# Reading a binder's interface, one pair of edits at a time

The target is an ATP-binding protein from Sphingomonas, and the stretch used here may be just one domain of it. The binder is a 78-residue miniprotein built from helices.

Target sequence: MNKRESNSGPVNCRLKGRNAVLQAVGAARAFGEAQSLTHDNCARLCIVIEELVANLYEHGGLTDEDRVELSMARAPEGTRVTIVDPGHPFDPRSAIPRGERPEGGGGAGLDIVRSWARICDYSATPEGNRLELLLPDRCP

Starting binder sequence: MTKEEMRRKLERFRERYVGGASPRRRARIARYLANSEVAVYLYAAATLMYFVVRRRNREAVEEVEELMEELDELIARE

Predicted structure:
């Protein structure tokens, strides 16, 4: 009678402190393993999650006291990711590197995210931000 | 070209051109290169390095773009 529905359930986790990026990547890896993603698709998920969460600390004004919520779930095309954070507004669809930045690399990780994933929704309020994206499975 | 040969080329590129990037970006590049058994990580490292050099060094840009094309082929074969 046991069905496999329990293996496809959503994962939600809270991230806090200076280890938030590593916690997020660990959660992504565990999710990919539990969902039997290919090595390539699991790596893509881990990279996207790392870049998104690192961007919050690099550009979003988060401190070690702030909490970030990360949710992952399977969808027909791939993996849906939701991130909720209390940081500064920063819509990844509108983030264009400014010409004045000395290294020219501001937002480079978001270029990977925009190239591999579809941004489904972004909203910002005084209380925080919610970002939803879909990372399609890569088929050989 | 093998993934190990590509990793070595990317490590040399990092050492030559990427020392001016922020400590966090350098650490992320290093972590991705350490995951060289999965070619997608090598591609992510190359992508981050491309954005470090794209406005600073035309020769470096040409070099990393060529490596990224080779990485696309490597990923497609595996």
């Amino acid at each position: 009678m046991n069905k496999r529905e329990s293996n496809s359930g959503p994962v939600n986790c809270r991230l806090k402190g200076r280890n938030a990026v590593l916690q997020a990547v660990g959660a992504a890896r565990a999710f990919g393993e539990a969902q039997s993603l290919t090595h390539d698709n699991c790596a893509r998920l881990c990279i996207v999650i790392e870049e998104l969460v690192a961007n919050l600390y690099e550009h979003g004004g988060l401190t070690d006291e702030d909490r970030v919520e990360l949710s992952m779930a399977r969808a027909p095309e791939g993996t849906r990711v939701t991130i909720v954070d209390p940081g500064h507004p920063f819509d990844p669809r509108s983030a264009i590197p400014r010409g004045e930045r000395p290294e020219g690399g501001g937002g480079a990780g978001l270029d990977i995210v925009r190239s591999w994933a579809r941004i489904c929704d972004y909203s910002a309020t005084p209380e925080g931000n919610r970002l939803e994206l879909l990372l399609p499975d890569r088929c050989p | 070209m093998t993934k190990e040969e590509m990793r070595r080329k990317l490590e040399r590129f990092r050492e030559r051109y990427v020392g001016g990037a922020s400590p966090r970006r350098r650490a992320r590049i290093a972590r991705y290169l350490a995951n060289s058994e999965v070619a997608v990580y090598l591609y992510a490292a190359a992508t981050l390095m491309y954005f470090v050099v794209r406005r600073r060094n035309r020769e470096a840009v040409e070099e990393v773009e060529e490596l990224m094309e080779e990485l696309d082929e490597l990923i497609a074969r595996e």

The site is mostly helical and has two characters. One part is acidic, with the target's E50, E51 and E58 close together and D111 further off. The other is greasier, formed by A43, I47, I112 and W116. A glycine-rich loop around G104 runs along the edge.

The binder meets this surface with two helices. On helix 2, R24, R28, R31 and Y32 face the acidic patch. On helix 3, V40, Y41, Y43, A44, T47, L48 and F51 cover mostly the greasier ground.

Each design below changes two binder residues in the template, which is the best design so far. Nothing here was measured: structures and outcomes alike are computed, and each effect on binding is a call based on how a structure prediction model rated the interface.

## Y32Q and F51Y

Y32, on helix 2, packs against the target's I47 and E50 and hydrogen-bonds to E51. F51, on helix 3, packs on A108 and D111. Do Y32Q and F51Y together help or hurt?

They hurt, by prediction, and the template stays as it was. Q32 keeps only a hydrogen bond, now to E50, and Y51 keeps D111 but loses A108. A likely reason is that glutamine has no aromatic ring to cover I47, though the two edits can't be separated here.

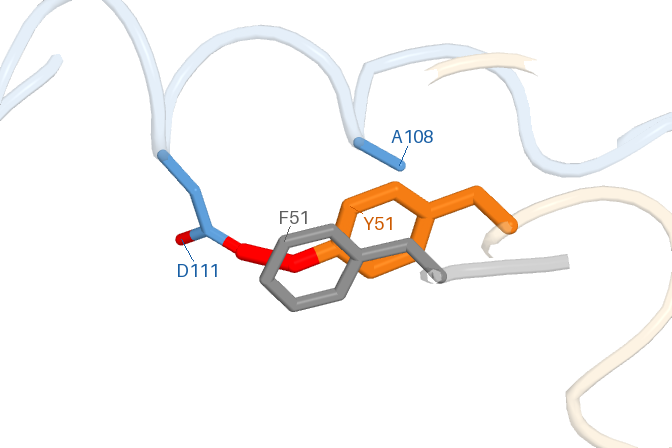
F51Y on the binder, with target residues A108 and D111; the old side chain is gray, the new one orange and the target blue. Here and below, any dashes link polar atoms that lie close in one sampled model; only those that persist from model to model count as bonds in the text.

## R25S and R28K

Both residues sit on helix 2. R25 only grazes the target, near E58 and the glycine-rich loop. R28 is far busier, packing on E50 and E51 and forming salt bridges with E51 and E58. What do R25S and R28K do to the strength of the complex?

They are predicted to weaken it, so the template is unchanged. S25 has no lasting contact, and K28 holds on to E51 alone. Lysine keeps the positive charge, but here it seems to reach fewer of the acids than arginine does.

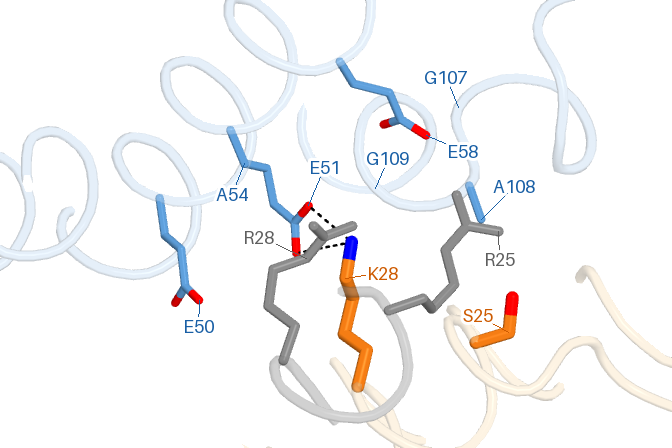
R28K and R25S on the binder, with target residues including E50, E51, E58 and G107.

## L48K and R55G

L48, on helix 3, packs on the target's I112. R55, in the loop after that helix, lightly brushes G99. Would L48K and R55G tighten or loosen the grip on the target?

Tighten it, the model predicts, and both edits carry forward into the template. K48 still packs on I112, and it adds packing and a salt bridge with E51. G55 touches nothing steadily. The gain plausibly comes from placing a positive charge beside an acidic residue, although R55G came along and its share is unknown.

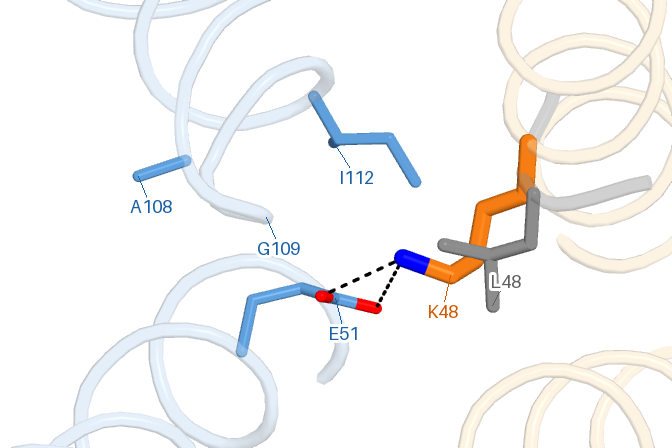
L48K on the binder, with target residues E51, A108, G109 and I112.

## R28E and E78M

In the new template, R28 forms salt bridges with E50, E51 and E58. E78, at the binder's very end, has no lasting contact. True or false: R28E and E78M would cost the binder some of its binding to the target?

True, and the predicted loss is large; the template stays. E28 makes no steady contact, R24 lets go of E58, and K48 lets go of I112. The probable cause is charge, since a glutamate here faces three target glutamates and like charges repel. M78 touches nothing, just as E78 did.

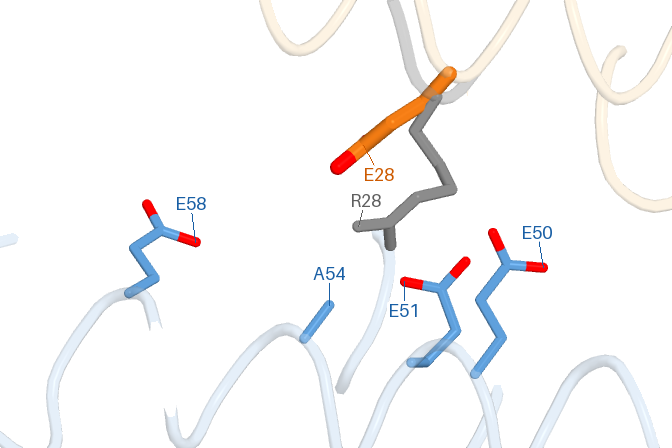
R28E on the binder, with target residues E50, E51, A54 and E58.

## Y32M and G55K

Y32 now packs on I47 and E51 and hydrogen-bonds to E51. G55 has no steady contact. Do Y32M and G55K help or hurt?

The prediction is that they hurt, and neither is kept. M32 does little more than graze E51, while K55 finds new packing on the target's E100. That new contact evidently doesn't make up for the rest. Methionine is greasy but can't hydrogen-bond as tyrosine does, which may be part of the loss.

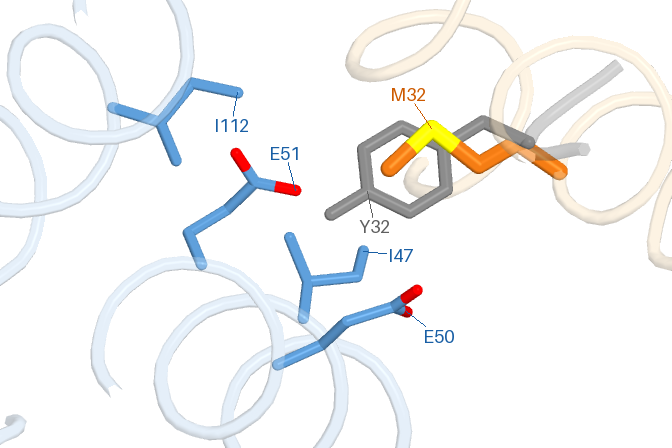
Y32M on the binder, with target residues I47, E50, E51 and I112.

## Y32Q and A44S

Y32Q returns, this time beside a change on helix 3. There A44 packs on the target's I47 and W116, while Y32 covers I47 and E51 from helix 2. What do Y32Q and A44S do to the strength of the complex?

They are expected to weaken it severely, and the template holds. The model no longer settles on a trustworthy placement, so there are no new contacts to read. Both edits put a more polar side chain next to I47, which could be why, but which one matters more is open.

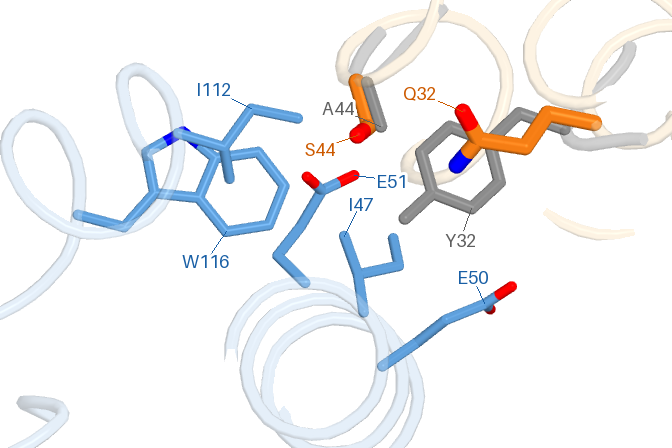
Y32Q and A44S laid onto the earlier design's pose, with target residues I47, E50, E51, I112 and W116.

## Y41G and Y43N

These two tyrosines are on helix 3. Y41 packs on the target's A43 and I47, and Y43 packs on W116. Would Y41G and Y43N tighten or loosen the grip on the target?

Loosen it, and by a wide margin, according to the model. The template is kept, and again the binder has no reliable placement. Two aromatic rings vanish from the greasy part of the site at once, a loss of buried surface that probably accounts for the result.

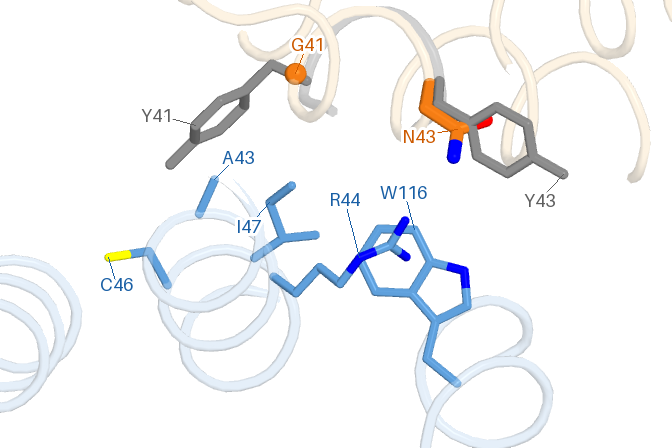
Y41G and Y43N laid onto the earlier design's pose, with target residues A43, R44, C46, I47 and W116.

## R24F and F51R

R24 packs on the target's E58 from helix 2, and F51 packs on D111 from helix 3. True or false: R24F and F51R would cost the binder some of its binding to the target?

True, with a large predicted loss, so the template doesn't change. No dependable pose comes back. R24F removes a positive charge beside E58, which may matter. F51R, though, places one near D111, where it might have looked welcome, and without a pose the contacts can't say what went wrong.

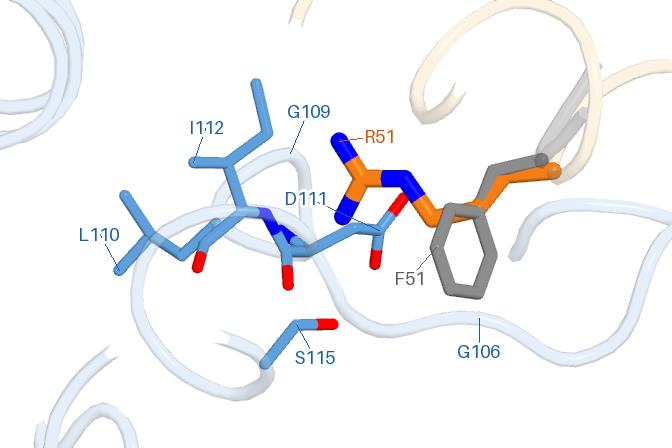
F51R laid onto the earlier design's pose, with target residues including G109, D111 and I112.

## Y32F and F51M

Y32F is a small change, taking away just the hydroxyl from the residue that packs on I47 and E51 and hydrogen-bonds to E51. F51 packs on D111. Do Y32F and F51M help or hurt?

They hurt, in the model's judgment, and the template stays put. F32 keeps the packing but not the hydrogen bond, and M51 still packs on D111. Elsewhere, V40 loses D40 and W116. The missing hydroxyl is a fair suspect, but F51M can't be cleared.

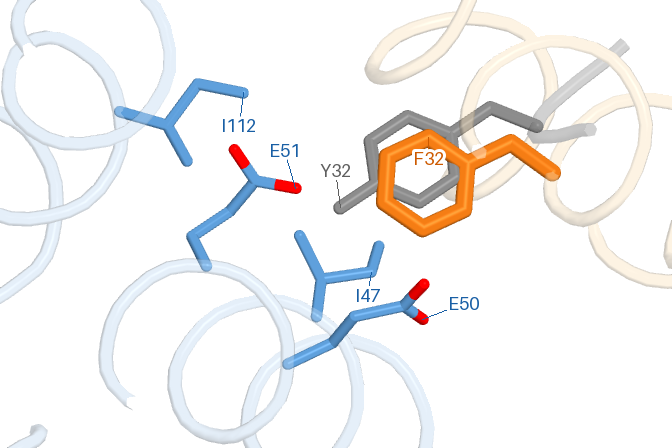
Y32F on the binder, with target residues I47, E50, E51 and I112.

## R25K and F51G

R25 brushes the target's G109, and F51 packs on D111. One edit swaps a positive residue for another, and the other strips a large aromatic side chain down to nothing. What do R25K and F51G do to the strength of the complex?

They are predicted to strengthen it greatly, and both enter the template. The binder shifts in its site. K25 now skims E103 and G104, G51 skims A108, and K48 gives up I112. The listed contacts don't explain so large a gain. Perhaps losing the bulk at 51 lets the binder settle differently.

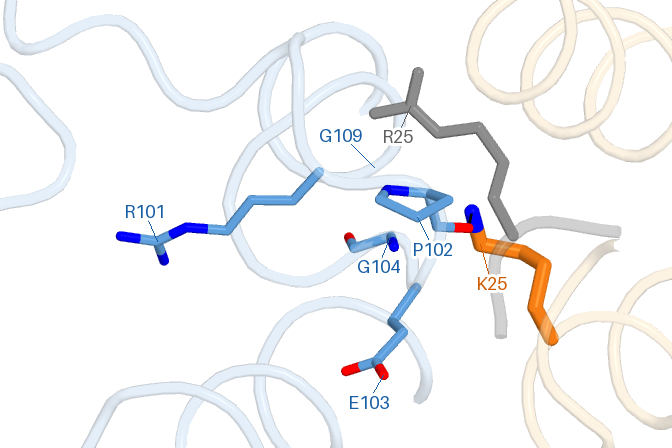
R25K on the binder, with target residues R101, P102, E103, G104 and G109.

## G19S and K25R

K25R reverses half of the previous change, while F51G stays. K25 grazes E103 and G104, and G19, in a loop, has no steady contact. Would G19S and K25R tighten or loosen the grip on the target?

Neither, by prediction, and the template is retained. R25 skims G105, S19 touches nothing, and R54 picks up a hydrogen bond to the backbone of G106. Arginine and lysine share a charge, so they may be interchangeable here. That hints that F51G brought most of the earlier gain, unless G19S masks a cost.

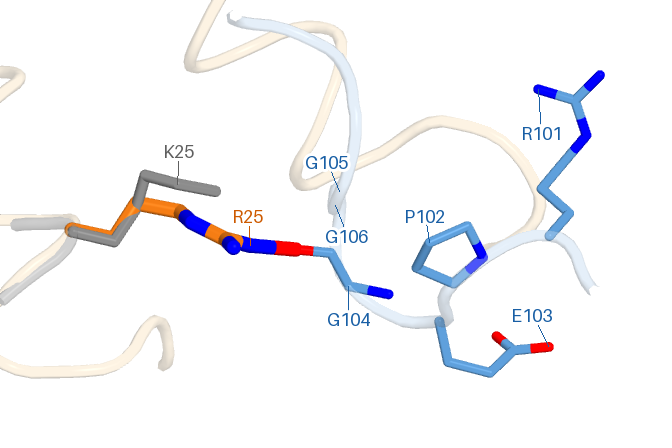
K25R on the binder, with target residues including E103, G104, G105 and G106.

## K9R and E78Q

K9, on helix 1, is away from the target, and E78 at the chain's end just grazes P140. True or false: K9R and E78Q would cost the binder some of its binding to the target?

False; binding is predicted to be retained, at about the same level, and the template stays. R9 is still clear of the target and Q78 still grazes P140. With so little contact before or after, there is little for either edit to disturb.

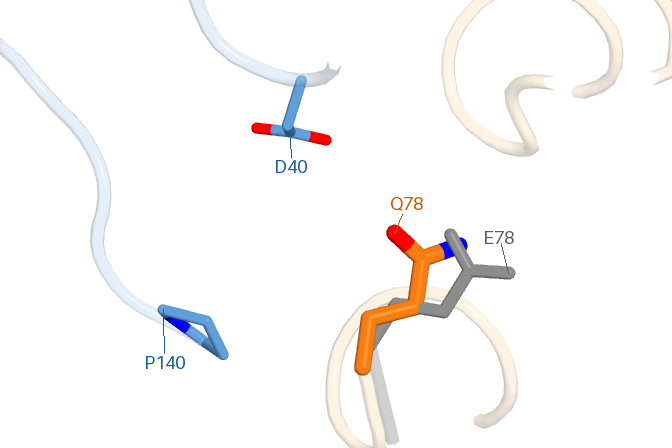
E78Q on the binder, with target residues D40 and P140.

## R31I and R56M

R31, on helix 2, forms a salt bridge with the target's E50. R56, in a loop, lightly touches P102. Do R31I and R56M help or hurt?

They hurt badly, the model predicts, and the template is unchanged. Neither I31 nor M56 keeps a steady contact. Isoleucine has no charge to offer E50, so the lost salt bridge is the likelier culprit, though R56M also removes a positive charge.

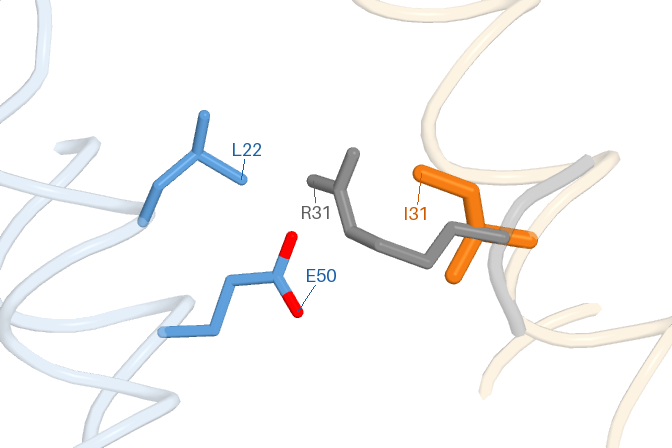
R31I on the binder, with target residues L22 and E50.

## R28Y and R54H

R28 packs on E50 and forms salt bridges with E50, E51 and E58. R54, in a loop, grazes D111. What do R28Y and R54H do to the strength of the complex?

They are predicted to weaken it a great deal, and the template remains. Y28 still packs on E50 but forms no salt bridge, and H54 skims E103. The pose shifts, Y32 trades its E51 hydrogen bond for one to E50, and K48 no longer packs on E51. Losing the charge at 28 is the simplest explanation.

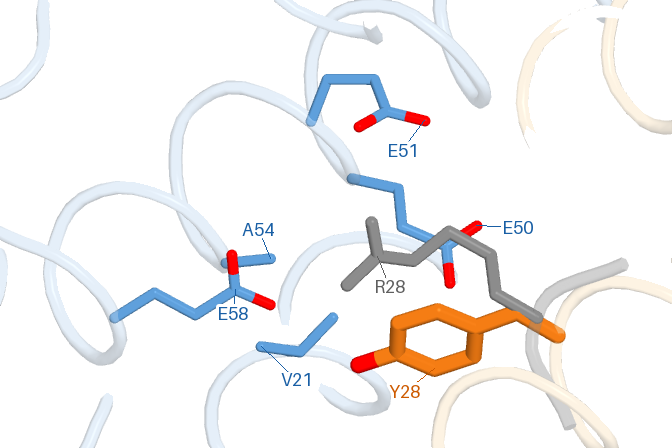
R28Y on the binder, with target residues including E50, E51, A54 and E58.

## R28Q and Y32R

This design takes the arginine away from 28 and puts one at 32, where Y32 packs on I47 and E50 and hydrogen-bonds to E51. Would R28Q and Y32R tighten or loosen the grip on the target?

Loosen it, the prediction says, and the template holds. Q28 keeps only its packing on E50. R32 forms salt bridges with E50 and E51 but no longer covers I47, and K48 stops packing on E51. Moving the charge apparently doesn't replace what the original pair does together.

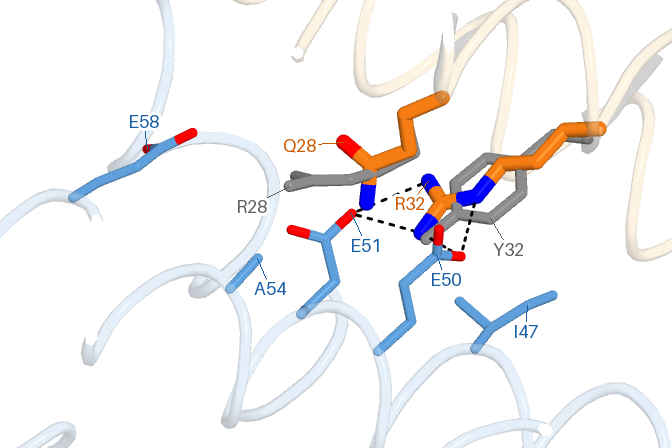
R28Q and Y32R on the binder, with target residues I47, E50, E51, A54 and E58.

## K25A and K48P

K25 grazes E103 and G104, while K48, on helix 3, packs on E51 and forms a salt bridge with it. True or false: K25A and K48P would cost the binder some of its binding to the target?

True, and much of it is predicted to go. The template stands, and the model finds no pose to trust. Both edits remove a positive charge, and proline tends to disrupt a helix, so K48P is the stronger suspect.

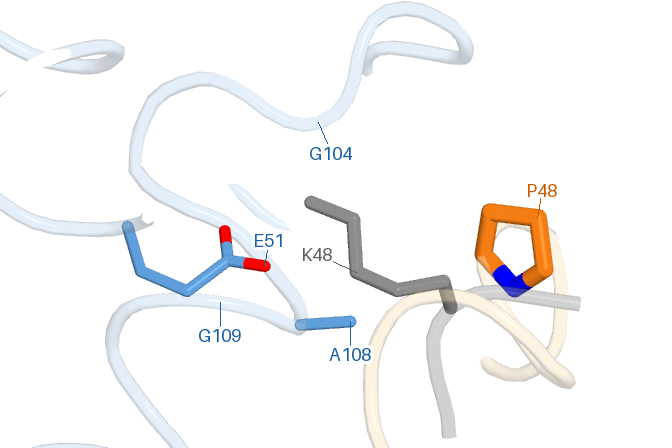
K48P laid onto the earlier design's pose, with target residues E51, G104, A108 and G109.

## The best design

The overall best is the template that carries L48K, R55G, R25K and F51G. It is predicted to bind far better than the start, with a confidently modelled interface.

Final binder sequence: MTKEEMRRKLERFRERYVGGASPRKRARIARYLANSEVAVYLYAAATKMYGVVRGRNREAVEEVEELMEELDELIARE

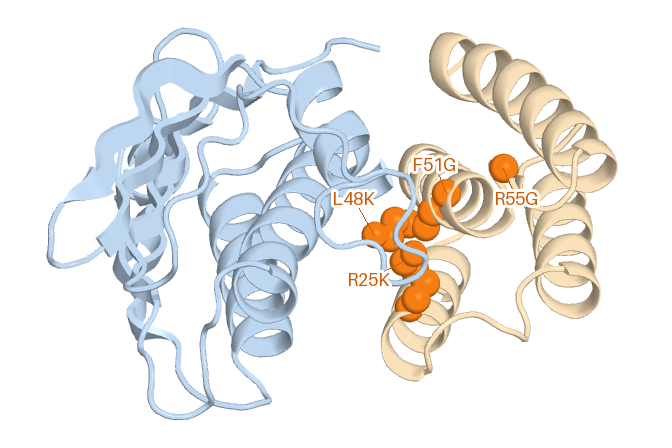
The whole final complex, with the target in pale blue, the binder in pale orange and the side chains that differ from the start as orange spheres.

## What this target wants from a binder

The predictions favor positive charge against the acidic patch. Position 28 is the clearest case: arginine reaches E50, E51 and E58, and designs with lysine, glutamine, tyrosine or glutamate there all rank lower, though each carried a second edit. R31, paired with E50, looks worth keeping, as does R24 beside E58. At 48, lysine beside E51 is favored over leucine, and proline is best avoided.

Position 32 favors tyrosine, which combines an aromatic face for I47 with a hydrogen bond to E51. Glutamine, methionine, phenylalanine and arginine each keep only part of that, and every design carrying one ranks lower, always with a partner edit sharing the blame.

On the greasy side, the predictions favor keeping Y41, Y43 and A44 near A43, I47 and W116, and avoiding polar or missing side chains there. Those positions were only changed in pairs, so their separate weights are unknown.

Position 51 is the surprise. Glycine appears in the best design, while tyrosine, arginine and methionine appear in designs that lose, so small seems better than bulky, with the reason still unclear. Position 25 seems content with lysine or arginine, and the chain's end tolerates change. The broad lesson is to match the acids with well-placed positive charge, cover the greasy patch with aromatic or small nonpolar side chains, and not assume that filling every gap helps.